The target is acyl-[acyl-carrier-protein]--UDP-N-acetylglucosamine O-acyltransferase from Xanthomonas campestris pv. campestris.

Target sequence: MRDQAPLIHPTAVIDPAARLASDVRVGAFSLIGADVEIGAGTEVGPHCSIHGPTRIGSNNRFIGHAAIGGEPQDKKYAGERTELVIGNGNVIREFVTINRGTGGGGGITVVGDDNWMLAYTHVAHDCHVGNHCVFSNNTTLAGHVTVGDYVIISGFAGAHQFCRIGAHAFLGMGALTNGDVPPFTMVGSDSLGRPRGINSEGLKRRGFDAERISAIKRAYRTLYVAGLPLAEAKLQLAEQARDSDDVRGLLEFIEAAERPLLR

Starting nanobody, numbered sequentially along the chain: QVQLQESGGGLVQAGGSLRLSCTTSGFAYSTFRLSWFRQAPGEEREFVGAIFRNVDYTDYADSVKGRFTISRDNAKNTFYLQMNSLKTEDTAVYYCARENFGSRKKPKPVWGQGTQVTVSS

The two are predicted to dock like this:
């Protein structure tokens, strides 16, 4: 019976300082370094490497061939102690790479809960990924990228360093954004990565009713279609925010910007 | 216009418990770290502990480990500091602070106004 098989494959190499919950499974030829903590119900497939300092929560599935907690791919990284934190319920496919943070970037890379990362996804140092995201094959996040909840990034799409991708955004295949993507925004399926409306289908799947979606569409048009200077657009969004929590969240995102919004 | 509001402070006898709350705007659409700090009279602000909005990762100062617990309730946009086995040394004004990520510059945290906790012997 499967319950009688060893939880830790004999060929796995697990540092004695690693802290694994008693039910964690580790597949063949996987390496778990010192200063790694793994929560209950997590399964590590074959040929994974997990390097610390890294904390991984519960009920994650690393399918195989993932490289988790590797050093930042930043020439300025000098070996200082930095961290990776991964939450719960994530599915991490083959050849996904997730790096630890840098000392200059706040020291930590964070991945939240219930994300699905498909093959060849890269999460660079100091990224902060929210919950319920889907990253398709070859998604590439450069350093210091933040991603809100319920973001869908299609194959070969990604973001330049220091960009923010707001909650419920959708990046089309091959889109590489070089500005902040506001919440709810759909980015086109070409290398130009331009806004193409709101992610109506994603919002519907998440239970947004027609009134909420209509308010979000109006906010998008105020921001991108009306031809207003940003300062004037913000004033109109502030009025709309009185009647919509979603528009208020959008306005707060815009007001926190340190980079131009995607155009 | 990120806003932070602490509540739940008060007077409590040593050995007792108290729960502080911190409510924040923009919760659903942002990733951030929420930290608790405290400041006793004549002292500098001292880190107490921290939690991330999007993952159950907590960090605590050595002086409070095992006695204090940070948690969150995403539905209420609220973070909690549960303080147990209180000592007179825990007397301080407690602040919540919110740090955003992705900045090229070291961002200054957004601070709440603080809530007084007084632990009597």
């Amino acid at each position: 019976m499967r319950d009688q098989a060893p939880l830790i494959h004999p060929t796995a190499v697990i540092d004695p300082a690693a802290r694994l919950a008693s039910d964690v499974r580790v597949g063949a030829f996987s390496l778990i370094g010192a200063d790694v903590e793994i929560g209950a119900g997590t399964e590590v497939g074959p040929h994974c490497s997990i390097h610390g300092p890294t904390r991984i929560g519960s009920n994650n599935r690393f399918i195989g061939h993932a490289a988790i907690g590797g050093e930042p791919q930043d020439k300025k990284y000098a070996g200082e102690r930095t961290e990776l934190v991964i939450g719960n319920g994530n599915v991490i496919r083959e050849f996904v790479t997730i790096n630890r943070g840098t000392g200059g970037g706040g020291g930590i890379t964070v991945v939240g809960d219930d994300n699905w990362m498909l093959a060849y996804t890269h999460v660079a140092h100091d990224c902060h990924v929210g919950n319920h995201c889907v990253f398709s094959n070859n998604t590439t996040l450069a350093g210091h990228v933040t991603v809100g909840d319920y973001v869908i990034i299609s194959g070969f799409a990604g973001a330049h360093q220091f960009c923010r991708i707001g909650a419920h955004a959708f990046l089309g295949m091959g889109a590489l954004t070089n500005g902040d993507v506001p919440p709810f925004t759909m980015v086109g399926s070409d290398s130009l990565g331009r806004p193409r409306g709101i992610n109506s289908e994603g919002l519907k799947r998440r239970g947004f009713d027609a009134e909420r979606i209509s308010a979000i569409k109006r906010a998008y048009r105020t921001l991108y279609v009306a031809g207003l200077p940003l300062a004037e657009a913000k004033l109109q969004l502030a009025e709309q925010a009185r009647d919509s929590d979603d528009v208020r969240g959008l306005l707060e995102f815009i007001e926190a910007a340190e980079r131009p919004l995607l155009r | 216009q990120v806003q932070l509001q602490e509540s739940g402070g008060g007077l409590v006898q040593a050995g007792g418990s108290l729960r502080l709350s911190c409510t924040t705007s923009g919760f659903a659409y942002s990733t951030f770290r929420l930290s608790w700090f405290r400041q006793a009279p004549g002292e500098e602000r001292e880190f107490v502990g921290a939690i991330f909005r999007n993952v159950d990762y907590t960090d605590y100062a050595d002086s409070v480990k095992g006695r204090f617990t940070i948690s969150r309730d995403n539905a209420k946009n609220t973070f909690y500091l549960q303080m147990n086995s209180l000592k007179t040394e825990d007397t301080a004004v407690y602040y919540c602070a919110r740090e955003n990520f992705g900045s090229r510059k070291k961002p200054k945290p957004v601070w709440g106004q603080g809530t007084q906790v007084t632990v009597s012997s």

All structures and outcomes here are computed predictions, and none has been checked by experiment.

The first variant changes threonine 31 to proline in the binder's CDR1, where the threonine only grazes target His128, Gly130 and Val147. The mutation is predicted to strengthen binding, and this variant becomes the parent. Pro31 rests against target His128, Thr146 and Val147, although binder Tyr29 leaves target Asp246. The rigid, nonpolar ring probably fits this patch more closely and may steady the loop.

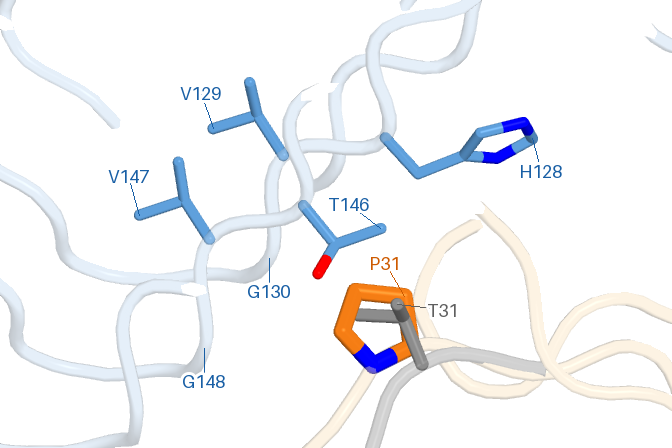
Threonine 31 (gray, old) to proline (orange, new) is shown with target residues in blue, including His128, Thr146 and Val147. These views use one predicted model apiece and draw its polar contacts as dashes; only those that persist from model to model count as bonds in the text.

In CDR3, phenylalanine 101 to leucine is paired with serine 103 to glycine. Phe101 lies against target His128, and Ser103 hydrogen bonds to target Glu258. The pair is predicted to be tolerated, with binding about unchanged, and is not carried forward. Leu101 still meets His128, while Gly103 only brushes target Phe162 and Glu258. In this combination, neither the aromatic ring nor the hydroxyl appears essential.

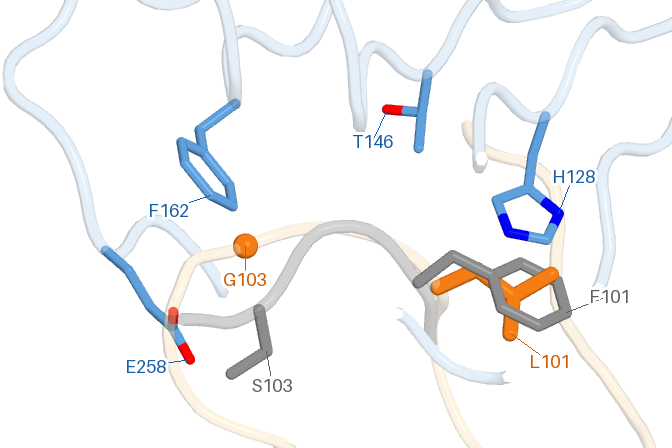
Phenylalanine 101 to leucine and serine 103 to glycine appear with target His128, Thr146, Phe162 and Glu258.

Phenylalanine 27 to leucine alters a CDR1 residue that contacts target Phe184 and Gly249 and makes a backbone hydrogen bond to Glu252. Binding is predicted to weaken, so the parent stays. Leu27 touches target Asp245 instead, suggesting that the larger ring is better at seating the loop against Phe184.

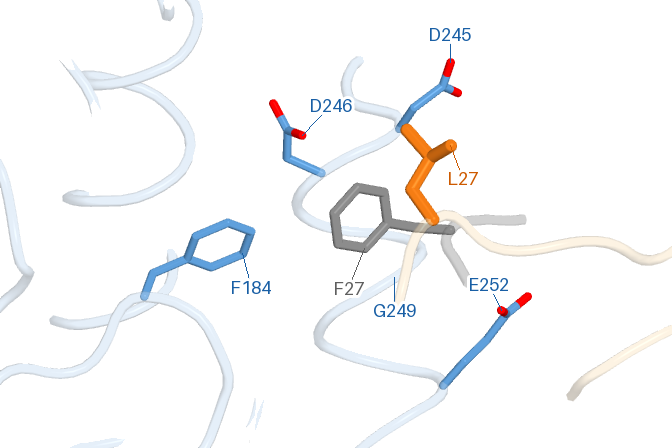
Phenylalanine 27 to leucine is shown with target Phe184, Asp245, Gly249 and Glu252.

In CDR2, valine 55 to tryptophan replaces a side chain nestled against target Val85, Gly87 and Val110. This is predicted to be severely damaging and is discarded. The variant has no reliably modelled placement on the target, so its contacts cannot be read. The indole may simply be too large for the site.

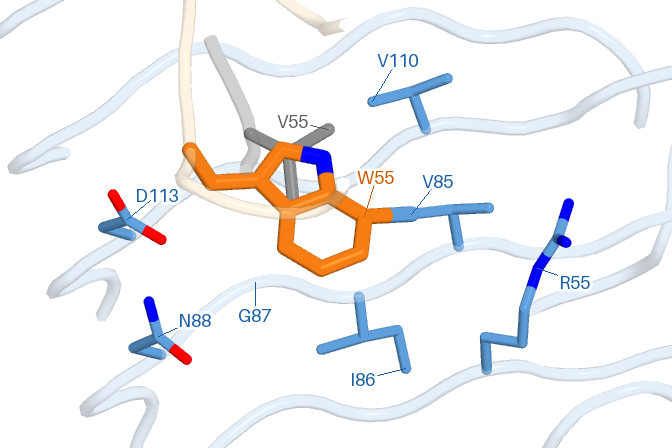
Valine 55 to tryptophan is shown with target Val85, Gly87 and Val110.

The next variant combines leucine 34 to isoleucine in CDR1 with tyrosine 57 to arginine in CDR2. Leu34 has no stable target contact, whereas Tyr57 leans on target Arg55 and Val85 and hydrogen bonds to Glu83. Together the mutations are predicted to be advantageous, and both enter the parent. Arg57 forms a salt bridge with Glu83, while Ile34 remains without a stable contact. The charge pair is a plausible cause, but neither mutation is tested alone.

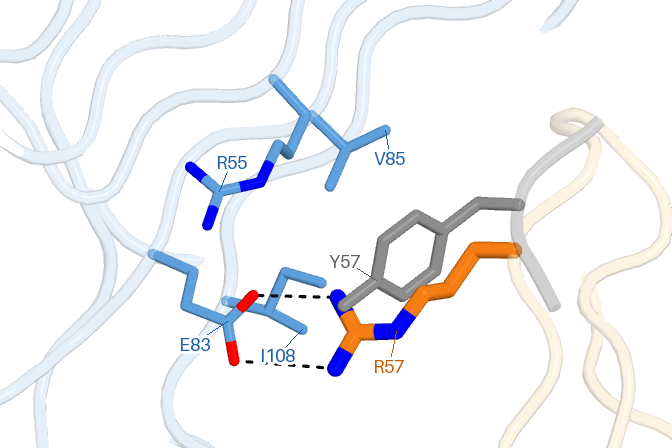
Tyrosine 57 to arginine appears with target Arg55, Glu83, Val85 and Ile108.

Serine 103 to arginine replaces the binder hydroxyl that bonds to target Glu258. A large weakening of binding is predicted, and serine is kept. Arg103 does form a salt bridge with Glu258 and a hydrogen bond to the backbone of target Ala256. However, binder Val2, Tyr29 and Pro31 lose contacts with target Glu252, Asp149 and Val147, respectively. Accommodating the long side chain seems to shift the binder, at a cost the salt bridge cannot repay.

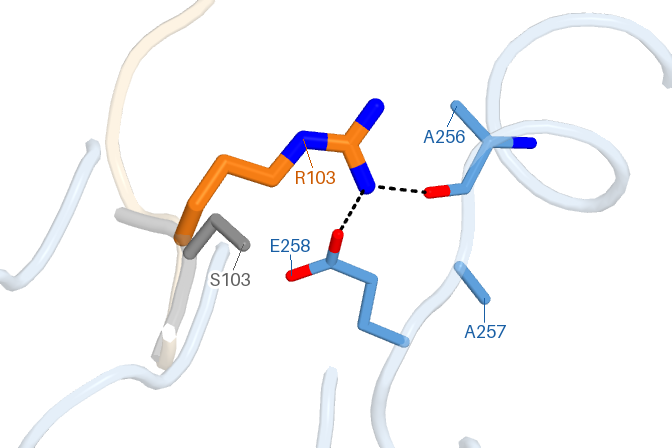
Serine 103 to arginine is shown with target Ala256, Ala257 and Glu258.

Tyrosine 29 to valine in CDR1 comes with phenylalanine 52 to leucine in CDR2. In the parent, Tyr29 touches target Ala167 and shares a backbone hydrogen bond with Asp149, while Phe52 covers target Ile108 and Val110. The pair is predicted to be highly damaging and is dropped. Val29 now meets target Phe253, and Leu52 retains only Val110. Shrinking both aromatic residues probably sacrifices packing, though their shares of the loss are unknown.

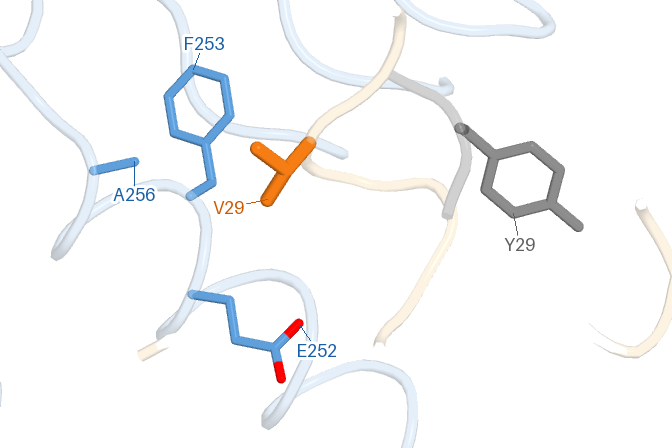
Tyrosine 29 to valine appears with target Glu252, Phe253 and Ala256, the old binder overlaid on the new pose.

Valine 55 to serine puts a small polar group where the binder meets target Val85 and Val110. The mutation is predicted to weaken binding greatly, so valine remains. Ser55 scarcely reaches Val85, and new contacts elsewhere, including a salt bridge from binder Arg72 to target Asp113, do not compensate. Taken with the tryptophan result, this suggests a site suited to a compact hydrophobic side chain.

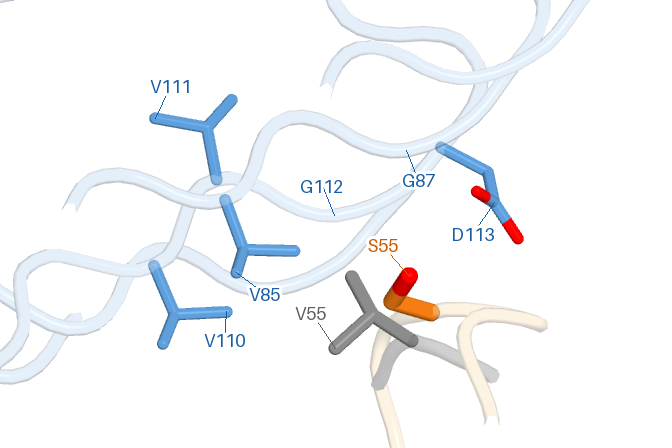
Valine 55 to serine is shown with target Val85, Gly87, Val110 and Asp113.

Another variant joins arginine 53 to histidine in CDR2 with arginine 104 to leucine in CDR3. Arg53 forms a salt bridge with target Asp149; Arg104 lies on target Phe162, near the like charge of Arg259. Predicted binding weakens sharply, and the parent stands. Leu104 keeps the Phe162 contact without the repulsion, but His53 hardly reaches Asp149. The lost salt bridge may outweigh that relief, although either mutation could be responsible.

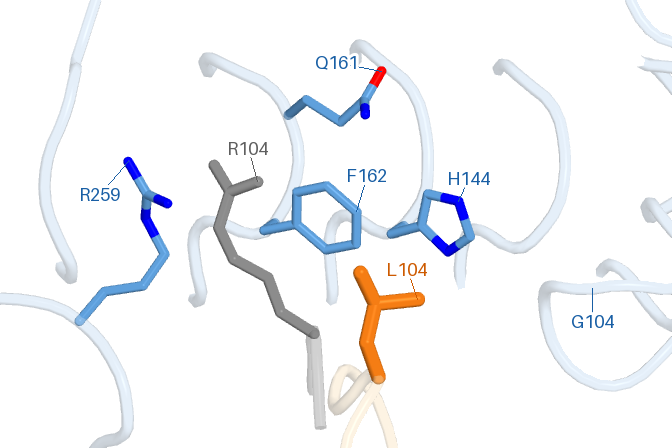
Arginine 104 to leucine appears with target His144, Gln161, Phe162 and Arg259.

Glycine 26 to lysine in CDR1 is then combined with valine 55 to tryptophan. Gly26 skims target Glu252, and Val55 sits against target Val85 and Val110. The combination is predicted to be severely damaging and is set aside. Again no dependable bound arrangement emerges. Tryptophan had this effect alone in an earlier parent, so little can be inferred about the lysine.

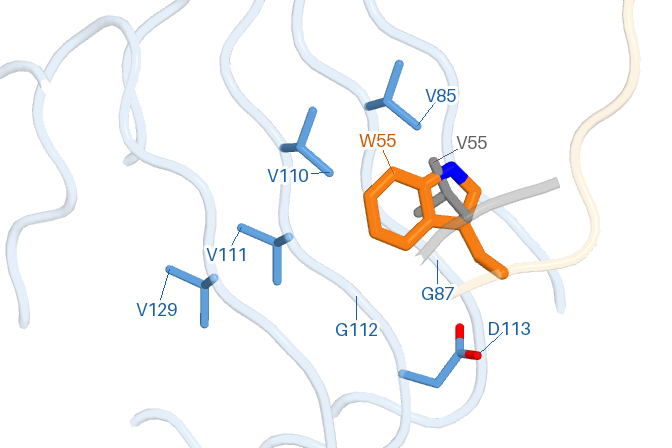
Valine 55 to tryptophan is shown with target Val85, Val110, Gly112 and Val129.

Asparagine 100 to tyrosine changes a CDR3 residue with no persistent target contact. It is predicted to strengthen binding and joins the parent. Tyr100 itself only brushes target Glu252, but binder Gln3 now hydrogen bonds to that glutamate and binder Tyr29 settles against it as Val2 withdraws. Tyr29 also moves its backbone hydrogen bond from target Asp149 to Ala167. The benefit may therefore be indirect, arising from rearranged neighbors.

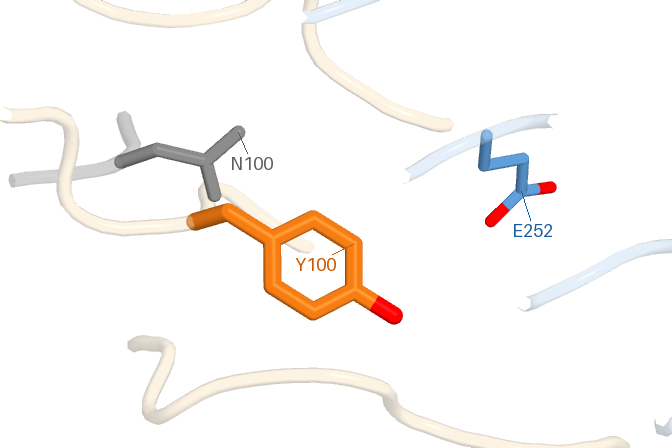
Asparagine 100 to tyrosine appears with target Glu252.

Tyrosine 29 to aspartate is tried with proline 31 to glutamine. Besides bonding to Ala167, Tyr29 contacts target Glu252 and Phe253, while Pro31 rests on target His128 and Val147. The prediction is much weaker binding, and neither mutation is kept. Asp29 only grazes target Arg164 and Phe253, Gln31 meets target Thr146, and binder Gln3 and Arg98 lose their bonds to Glu252. Polar replacements probably pack poorly here, and aspartate may be repelled by the glutamate, but the effects cannot be separated.

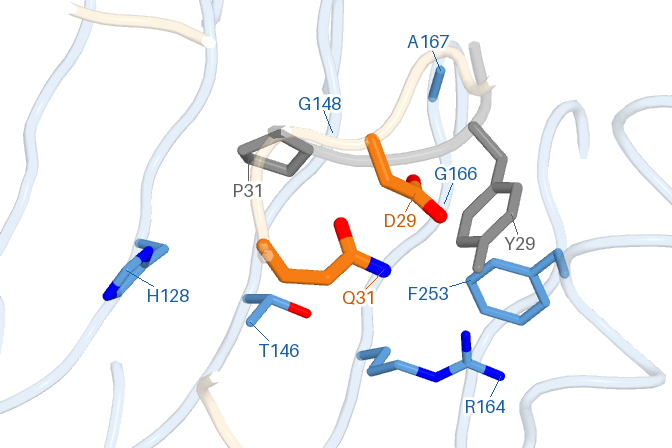
Tyrosine 29 to aspartate and proline 31 to glutamine appear with target His128, Thr146, Arg164 and Phe253.

Tyrosine 29 to leucine removes the same ring from target Glu252 and Phe253 while staying hydrophobic. This is predicted to be damaging, leaving the parent unchanged. Leu29 preserves the backbone bond but lodges against target Ala167, Pro183, Phe184 and Gly249. Binder Phe27 loses target Ala167 and His168, and binder Gln3 loses Glu252. Leucine appears to compete for the surface that Phe27 occupies.

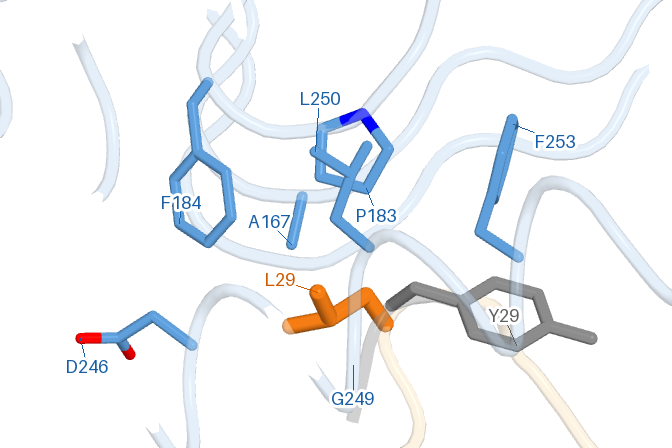
Tyrosine 29 to leucine is shown with target Ala167, Pro183, Phe184, Gly249 and Phe253.

Serine 103 to isoleucine alters a residue that now touches target Phe162, hydrogen bonds to its backbone, and uses its own backbone to bond to target Glu258. Binding is predicted to weaken greatly, and the variant is rejected. Ile103 makes only glancing contact with target Arg164 and Glu258, and those hydrogen bonds disappear. Since arginine also fares badly while glycine is tolerated alongside Leu101, small size probably matters more than the hydroxyl.

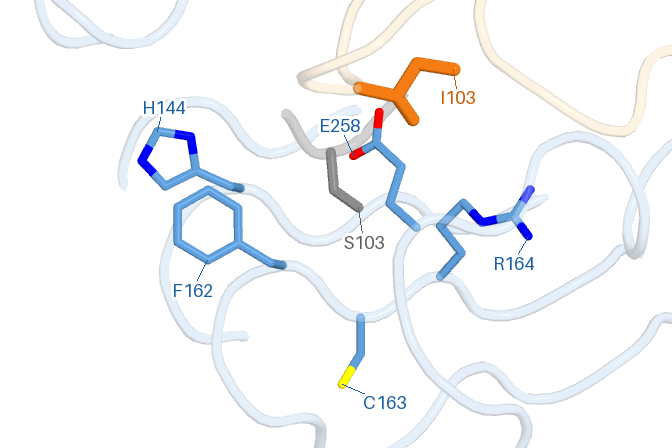
Serine 103 to isoleucine appears with target Phe162, Arg164 and Glu258.

The best design carries threonine 31 to proline, leucine 34 to isoleucine, tyrosine 57 to arginine and asparagine 100 to tyrosine. It is predicted to bind far more strongly than the starting nanobody, with a confidently modelled interface.

Final sequence: QVQLQESGGGLVQAGGSLRLSCTTSGFAYSPFRISWFRQAPGEEREFVGAIFRNVDRTDYADSVKGRFTISRDNAKNTFYLQMNSLKTEDTAVYYCAREYFGSRKKPKPVWGQGTQVTVSS

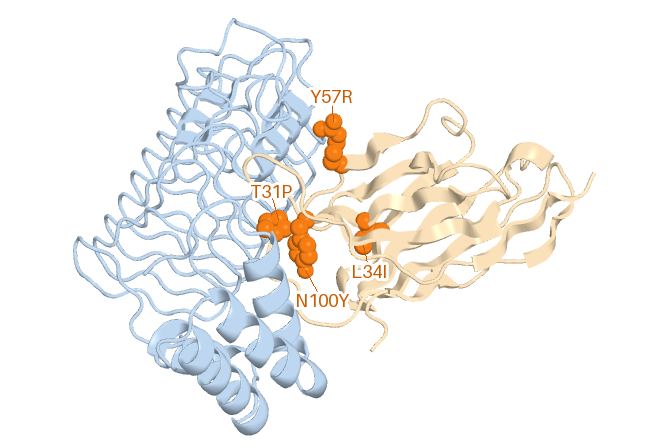
The final complex shows the target in pale blue and the binder in pale orange, with mutated side chains as orange spheres.

Against this target, the predictions favor close nonpolar packing supported by charge pairs. In CDR1 they favor aromatic residues at 27 and 29, against target Phe184 and Phe253 respectively, and proline at 31 against target His128 and Val147. In CDR2 they favor a compact hydrophobic residue at 55, on target Val85 and Val110, with Phe52 alongside. The best design also pairs binder Arg53, Arg57 and Arg98 with target Asp149, Glu83 and Glu252, though none of these salt bridges is tested in isolation. In CDR3, tyrosine is preferred at 100 and a small residue at 103, beside target Phe162 and Glu258. The predictions argue against bulk at 55 or 103, a small polar residue at 55, loss of the CDR1 aromatic rings, and a new salt bridge bought at the expense of existing contacts.